The starting design is a nanobody that sits against a probable nicotinate-nucleotide adenylyltransferase from Lachnospiraceae. All structures and outcomes here come from computer prediction, not measurement, and real binding may differ.

Target: MEMRQQKIGIMGGTFDPIHYGHLLIAQSAADEFQLDKVLFVPTGKSPHKQEELVTDAEKRCHMVKLAIASNEKFCFCDMEVKNQGVNYTYATLEKLWKLYDDSRLYFIMGGDSLKDFSSWREPGLICKYAVILAAVRDEMAGLEMRETIEELSELYQAKIHMLHSPNFSVSSRSIRERLKKNHSVRYLVPDEVREFIYREKIYTGGIL

Starting nanobody: EVQLVESGGGLVQAGGSLRLSCVASGISLGDPQVAWYRQPPGNERDWVATIIGELVFYADSVKGRFTVSRDNAKNTLYLQMNSLEPEDTATYYCWDSLTVIWGQGTLVTVSS

Here is the predicted structure of the unmutated complex.
């Protein structure tokens, strides 16, 4: 009887806040590719200077924990927020690749990001460390993505697959804007996340 | 290698209490994420509670009645169940984020 290699999804993001779009993509990846678990990895220090608009890491991590606590496939990973240096995707994946050396890693990303993948730091190493799952939004985007996948797969000797997920077109930015206007975000984020946002007065205009 | 062994289940009347234990070997339950799940007869596995770091999260159906704790020195996760209801009847499993293997579980039966 042969030991089965573990399949581990990597779902990175700022999660400011985490929302159902993130959860749907992660669950779809786990289902379609039979992942054993998905690690949610909130971003730490970015290689770019956009610090003024990012909610404190402790609060972002708490919202992630609230959102994933009930799902046996979803696990929290704080390695980027604990890292004092700048976080690049290839470096995060290298650490995970060494930590889970008997596992196969699946990096989950939005399809829109795939167009700019060659401009990332060390895209070849990313492809060495992980299979790439690129989320598709609709049929037209899927057709364009297929060509990009073929090009990048040949260029980097990579395994890149389309990931089909229910379309959820609400972003963390739009959620933050709704909260500033005192509009409800019910049904956009889990109730526990929504309650935490109000209790901690994150993103609100000051009055609820 | 890595094992999680649940115990403490049994037959109890509604309104009663039980304390379940989950003893780990081959791995530490201290950090990262550990949880309790349950599977009612003929149904899907339901989430009960999760510990991530120092935070504890509970399913709405058990809030106020169930308490999770762990003893890192004994490498043991506990589930204290109070005010038990017939709907709590299930096989209870513990889980940790480093394994994907479920133990045999421990059966809890709540009679009316």
């Amino acid at each position: 009887m042969e030991m089965r290699q573990q399949k581990i999804g990597i779902m990175g993001g700022t999660f400011d806040p985490i929302h159902y779009g993130h959860l749907l993509i992660a669950q779809s990846a786990a289902d379609e590719f039979q992942l054993d678990k998905v690690l949610f990895v909130p971003t730490g220090k970015s290689p770019h200077k956009q610090e003024e608009l990012v909610t404190d890491a402790e609060k972002r991590c708490h919202m992630v924990k609230l959102a994933i606590a009930s799902n046996e496939k979803f696990c929290f990973c704080d390695m980027e927020v604990k890292n004092q240096g700048v976080n690049y995707t290839y470096a995060t994946l290298e650490k995970l690749w060494k930590l889970y050396d008997d596992s196969r890693l699946y990096f989950i990303m939005g399809g829109d990001s795939l167009k700019d993948f060659s401009s990332w730091r060390e895209p070849g190493l990313i492809c060495k460390y992980a299979v790439i799952l690129a989320a598709v939004r609709d049929e037209m985007a899927g057709l364009e993505m297929r060509e990009t996948i073929e090009e990048l797969s040949e260029l980097y000797q990579a395994k890149i697959h389309m990931l089909h997920s229910p379309n959820f077109s609400v972003s963390s930015r739009s959620i933050r804007e709704r909260l500033k206007k005192n509009h409800s975000v019910r049904y956009l984020v889990p109730d526990e996340v929504r309650e935490f946002i109000y209790r901690e007065k994150i993103y609100t205009g000051g009055i609820l | 290698e890595v094992q999680l062994v649940e115990s403490g289940g049994g037959l109890v009347q509604a309104g009663g209490s039980l304390r379940l234990s989950c003893v780990a070997s081959g791995i530490s339950l201290g950090d990262p994420q550990v949880a309790w799940y349950r599977q009612p007869p003929g149904n899907e596995r339901d989430w009960v509670a999760t510990i991530i770091g120092e935070l504890v999260f509970y399913a709405d159906s058990v809030k106020g009645r169930f308490t999770v704790s762990r003893d890192n020195a004994k490498n043991t996760l506990y589930l204290q169940m109070n005010s038990l209801e017939p709907e709590d009847t299930a096989t209870y499993y513990c889980w940790d984020s480093l394994t994907v293997i479920w133990g045999q579980g421990t059966l809890v039966t709540v009679s009316s």

Numbering runs sequentially along each chain rather than following an antibody scheme. The binder's CDR2 lies along the target helix carrying His62, Lys65 and Ala69. Gln33 in CDR1 hydrogen-bonds to the backbone of a target strand at Phe74 and Phe76, while CDR3 reaches target Cys75 and Lys37. Framework residues Tyr37, Trp47 and Trp102 cover the target around Ala69 and Glu72. Every substitution is in the binder, and each mutant is built on and compared with the best design so far.

Binder Gln33 bonds to the target strand, Phe57 rests on target Lys65, Leu66 and Ala69, and Ser97 makes a backbone hydrogen bond to target Lys37. Does Gln33→Ile + Phe57→Ile + Ser97→Pro improve or worsen binding?

Prediction: It worsens it greatly, leaving no reliable pose. Isoleucine cannot replace glutamine's side-chain hydrogen bonds, and proline lacks a backbone NH, so either could be responsible.

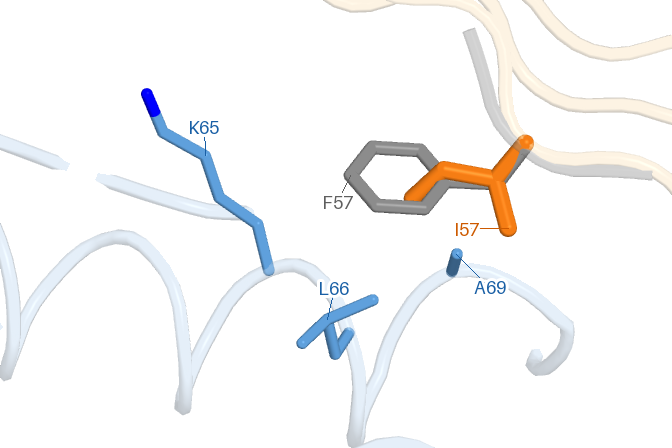
Phe57→Ile overlaid on the earlier pose beside target Lys65, Leu66 and Ala69, with the old side chain gray, the new one orange and the target blue. These views use one predicted model apiece and draw its polar contacts as dashes; only those that persist from model to model count as bonds in the text.

Leu98 in CDR3 only grazes target Lys37 and Tyr100. Does Leu98→Tyr leave the target bound more firmly?

Prediction: Yes, more firmly, and it is kept. Tyr98 lies against target Tyr100 and makes backbone hydrogen bonds to target Gln6 and Lys37, suggesting a better-seated loop.

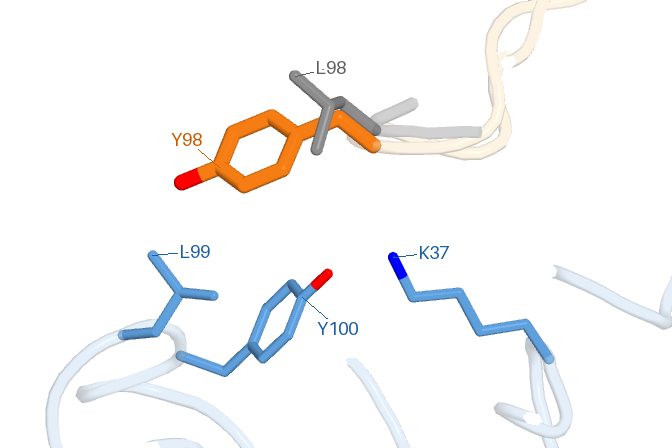
Leu98→Tyr with target Lys37, Leu99 and Tyr100.

Ile52 in CDR2 contacts target Lys65 and Phe76, and Val100 in CDR3 touches target Lys37. In what direction, if any, would Ile52→Ser + Val100→Ile move binding?

Prediction: Sharply downward, with no dependable pose. Losing the hydrophobic bulk at 52 is the likelier cause, since the other change is conservative.

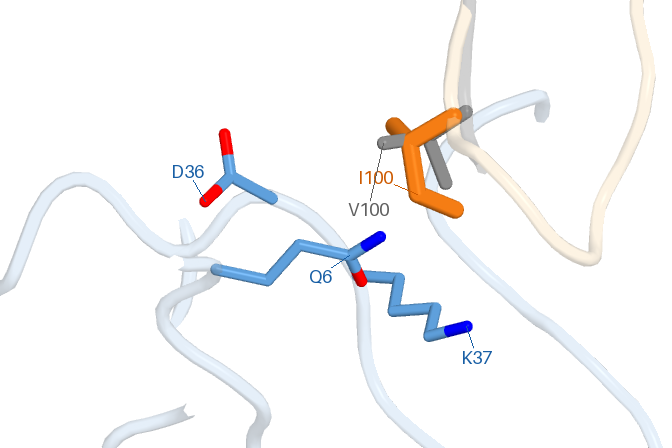
Val100→Ile overlaid on the earlier pose, near target Gln6, Asp36 and Lys37.

In CDR2, Leu55 touches target His62 and Phe57 covers target Lys65, Leu66 and Ala69. What consequence does Leu55→Val + Phe57→Val have for binding?

Prediction: Binding becomes stronger, and both are kept. Val55 meets target His62 and Lys65, while Val57 retains Ala69. Binder Lys63 gains a salt bridge with target Glu192, though binder Tyr37 loses a hydrogen bond to target Ser70. Smaller side chains may let this face settle better against the helix.

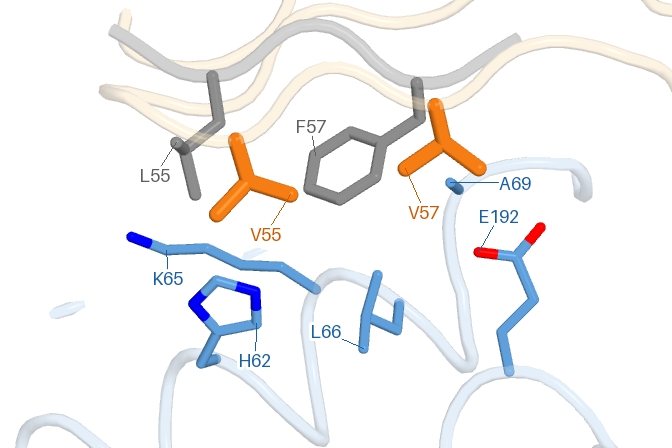
Leu55→Val + Phe57→Val with target His62, Lys65, Leu66, Ala69 and Glu192.

Binder Gln33 holds the backbone of target Phe74 and Phe76, and Ile52 leans on target Lys65 and Phe76. Is Gln33→Val + Ile52→Gln affinity-enhancing, affinity-reducing or affinity-neutral?

Prediction: Strongly affinity-reducing, and the model cannot place the binder with confidence. A hydrogen-bonding residue turns hydrophobic and a hydrophobic one turns polar, so both probably mismatch their surroundings.

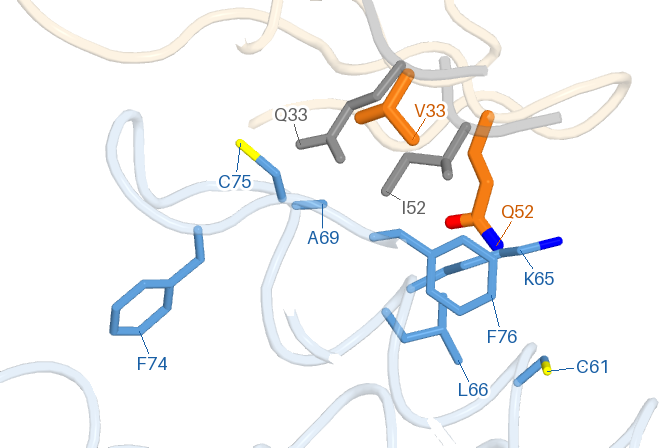
Gln33→Val + Ile52→Gln overlaid on the earlier pose, with target Lys65, Phe74, Cys75 and Phe76.

Leu29 in CDR1 has no lasting contact with the target. Can you tell whether Leu29→Val improves or worsens binding?

Prediction: Neither; it looks neutral and is not kept. Valine also stays clear of the target, which likely explains the indifference.

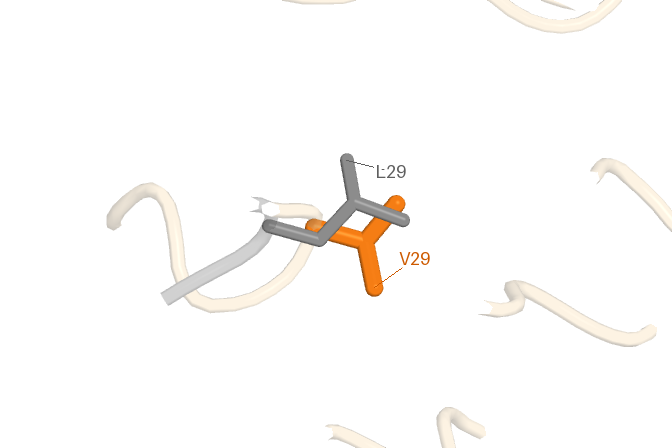
Leu29→Val, with no target residue near enough to draw.

In CDR3, Trp95 lies on target Glu72 and Cys75, and Val100 on target Lys37. Would Trp95→Arg + Val100→Lys give a firmer hold on the target?

Prediction: No, a looser one. Arg95 hydrogen-bonds to the backbone of target Glu72, and Lys100 forms a salt bridge with target Asp36. However, the tryptophan's packing disappears, binder Tyr37 lets go of Glu72, and binder Trp47 loses its hydrogen bond to target Ala69. The new polar contacts apparently do not cover these losses.

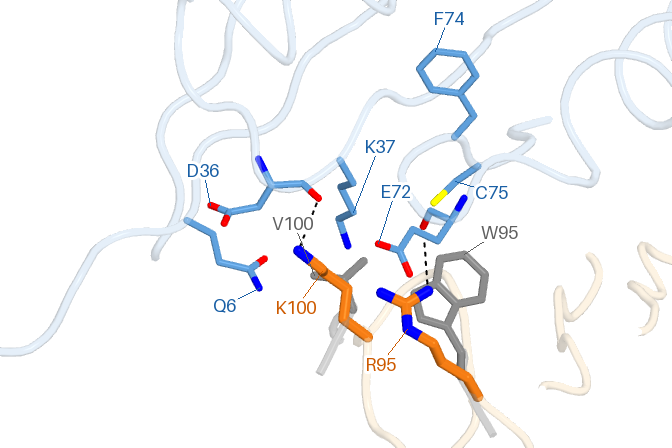
Trp95→Arg + Val100→Lys with target Asp36, Lys37, Glu72 and Cys75.

Thr50 in CDR2 touches target Ala69 and hydrogen-bonds to its backbone, while Thr99 in CDR3 makes a backbone hydrogen bond to target Gln6. Which way, if any, would Thr50→Met + Thr99→Ser move binding?

Prediction: Far downward, with no trustworthy pose. Methionine is the main suspect, being longer than threonine and lacking its hydroxyl.

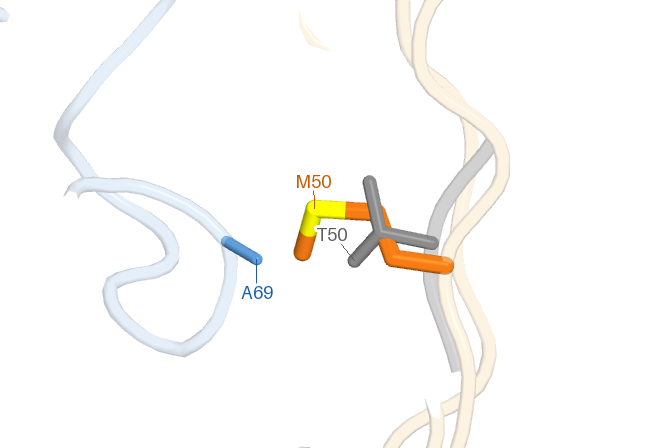
Thr50→Met beside target Ala69.

Binder Glu54 forms a salt bridge with target Lys65, while Thr50 and Thr99 bond to target Ala69 and Gln6. What does Thr50→Met + Glu54→His + Thr99→Ser do to binding?

Prediction: Binding becomes much weaker, again without a settled pose. The other two substitutions were already damaging together, so this says little about histidine at 54.

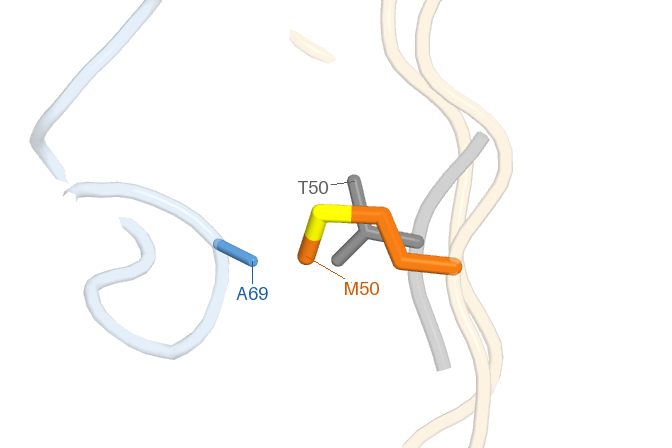
Thr50→Met next to target Ala69.

Binder Pro32 makes no steady contact, Gln33 bonds to the target strand, and Ile52 touches target Lys65 and Phe76. How would you categorise the effect of Pro32→Ile + Gln33→Phe + Ile52→Leu on affinity?

Prediction: Strongly affinity-reducing, and no convincing pose emerges. Like the earlier replacements at 33, phenylalanine removes the amide, though a change in loop shape or in fit at 52 could also contribute.

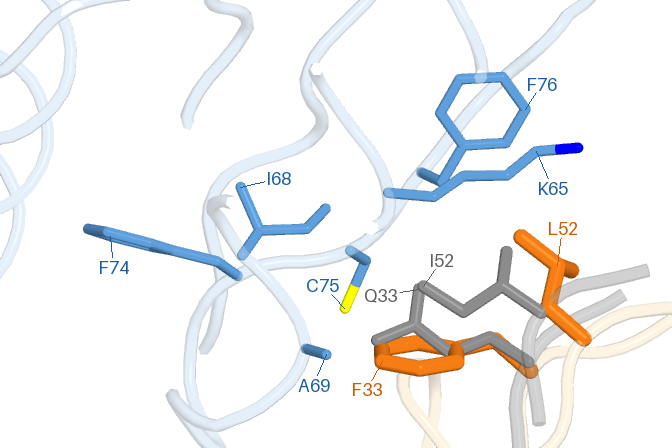
Gln33→Phe + Ile52→Leu overlaid on the earlier pose, with target Lys65, Ile68, Phe74 and Phe76.

Binder Glu54 pairs with target Lys65, Val55 rests on target His62 and Lys65, and Ile101 in CDR3 has no stable contact. Does Glu54→Gln + Val55→Ser + Ile101→Lys help or hurt binding?

Prediction: It hurts. Gln54 loses the salt bridge, Ser55 only brushes the helix, and Lys101 finds no partner. Binder Ser97 and Val100 also lose packing against target Cys75 and Lys37. The reduced charge and hydrophobic surface in CDR2 plausibly account for the drop.

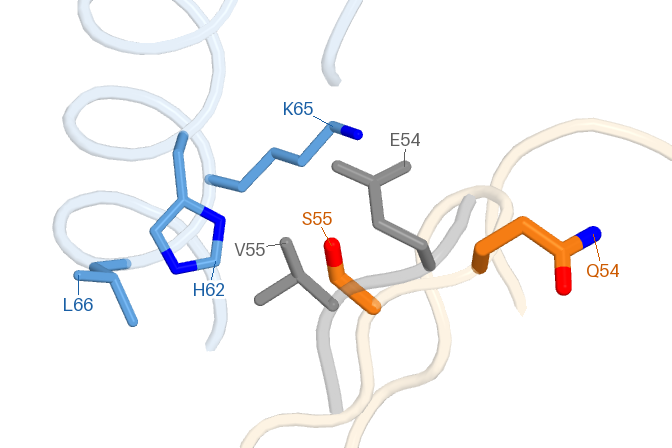
Glu54→Gln + Val55→Ser with target His62, Lys65 and Leu66.

Binder Ile52 sits against target Lys65 and Phe76. I'm curious: does Ile52→Asp leave the target held more firmly?

Prediction: No, less firmly. Asp52 gains a salt bridge with Lys65 but gives up Phe76. As a lone substitution, it is the clearest sign that hydrophobic packing here is worth more than a charge pair.

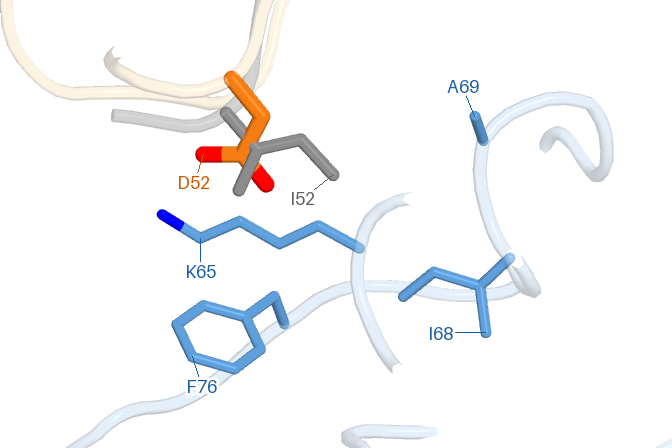
Ile52→Asp with target Lys65, Ile68, Ala69 and Phe76.

Binder Tyr98 lies against target Tyr100 and makes a backbone hydrogen bond to target Lys37. In what direction, if any, would Tyr98→Asp shift binding?

Prediction: It stays about level, and tyrosine remains. Asp98 loses the ring contact but keeps the backbone bond. That bond, which leucine lacked, may matter more than the aromatic packing.

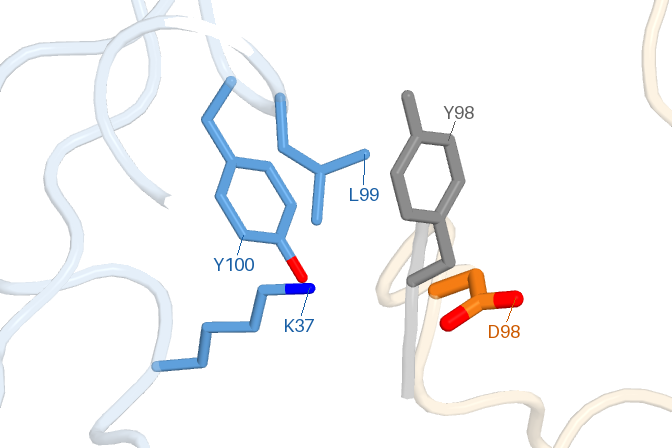
Tyr98→Asp with target Lys37, Leu99 and Tyr100.

Gly53 and Val56 in CDR2 make no steady contact, while Ser97 in CDR3 touches target Cys75 and bonds through the backbone to target Lys37. What follows for binding from Gly53→Asp + Val56→Ile + Ser97→Ala?

Prediction: Binding becomes stronger, and all three are kept. Asp53 forms a salt bridge with target Lys65, despite lying near the like-charged target Asp78. Ala97 preserves serine's contacts, and Ile56 stays off the target. Binder Ile52, Glu54 and Val55 add contacts with target Ile68, His62 and Leu66, respectively. Adding an acid while retaining Ile52 is a plausible explanation, but no substitution here is tested alone.

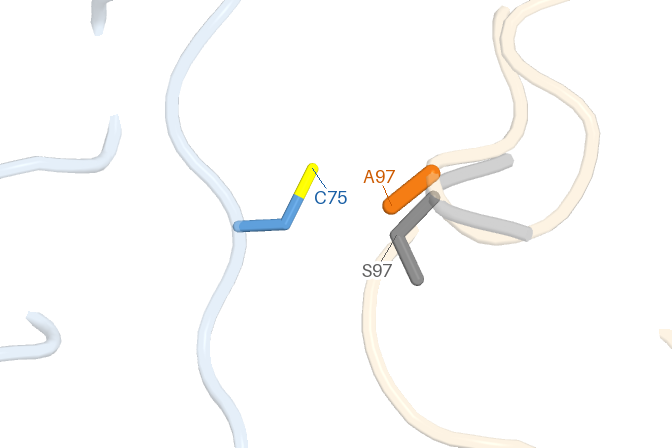
Ser97→Ala beside target Cys75.

Binder Thr50 bonds to target Ala69, Ile52 contacts target Lys65, Ile68 and Phe76, and Tyr98 meets target Gln6, Lys37 and Tyr100. Does Thr50→Arg + Ile52→Ala + Tyr98→Phe enhance affinity, reduce it or leave it alone?

Prediction: It reduces it severely, and the pose becomes uncertain. Arginine may crowd Ala69, while alanine strips away packing at 52. Position 98 tolerated aspartate, so it is the least likely cause.

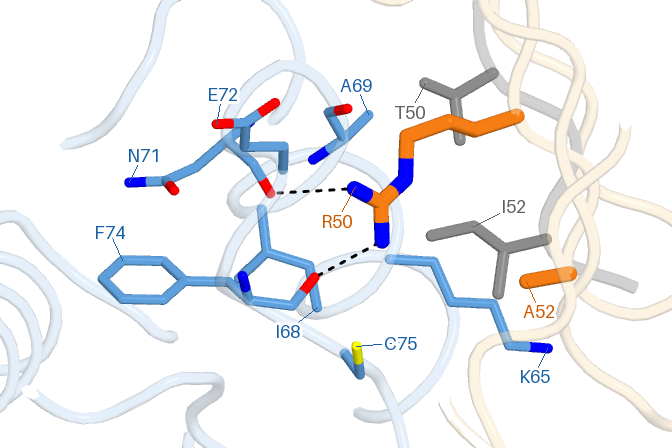
Thr50→Arg + Ile52→Ala with target Lys65, Ile68, Ala69 and Glu72.

In CDR3, Thr99 now only skims target Met3 and Gln6, and Val100 touches target Lys37. Does Thr99→Asn + Val100→Ile improve or worsen binding?

Prediction: Neither; it looks neutral and is not kept. Asn99 remains peripheral. Ile100 adds target Asp36 and binder Ile52 reaches target Ala69, but binder Trp95 and Tyr98 lose packing on target Cys75 and Tyr100. The gains and losses seem to cancel.

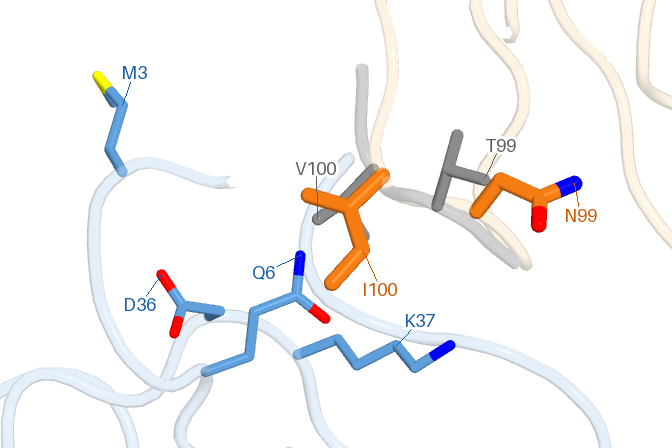
Thr99→Asn + Val100→Ile with target Met3, Gln6, Asp36 and Lys37.

The best design overall carries Gly53→Asp + Leu55→Val + Val56→Ile + Phe57→Val + Ser97→Ala + Leu98→Tyr. It has a confidently modelled interface and is predicted to bind far better than the start.

Final nanobody: EVQLVESGGGLVQAGGSLRLSCVASGISLGDPQVAWYRQPPGNERDWVATIIDEVIVYADSVKGRFTVSRDNAKNTLYLQMNSLEPEDTATYYCWDAYTVIWGQGTLVTVSS

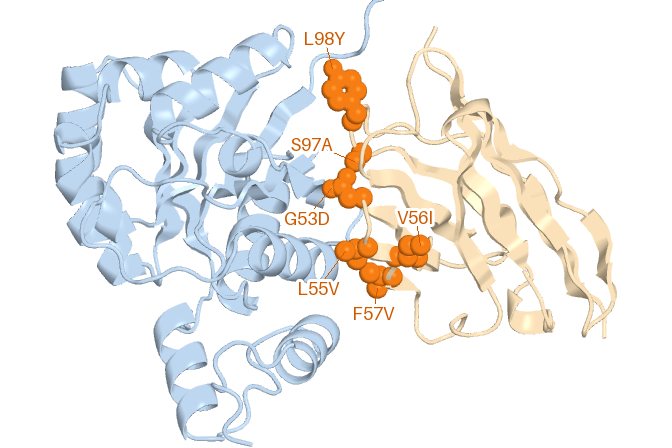
The final complex, with the target pale blue, the binder pale orange and side chains that differ from the start as orange spheres.

For this target, the predictions favor a binder that bonds to exposed backbone: Gln33 to target Phe74 and Phe76, Thr50 and Trp47 to target Ala69, and Tyr37 to target Glu72. Every mutant replacing Gln33 or Thr50 lost its pose, though always with other substitutions present. They also favor hydrophobic Ile52 against target Phe76 and Trp95 over target Glu72 and Cys75.

Along the helix, the favored arrangement is compact valines at binder 55 and 57, with acids at 53 and 54 pairing with target Lys65 and binder Lys63 pairing with target Glu192. In CDR3, backbone bonds from 97 and 98 to target Lys37 appear useful, with some freedom of side chain at 98 to 100. The predictions argue against hydrophobic replacements at 33, long side chains at 50, small or polar residues at 52, and giving up established packing to gain a salt bridge.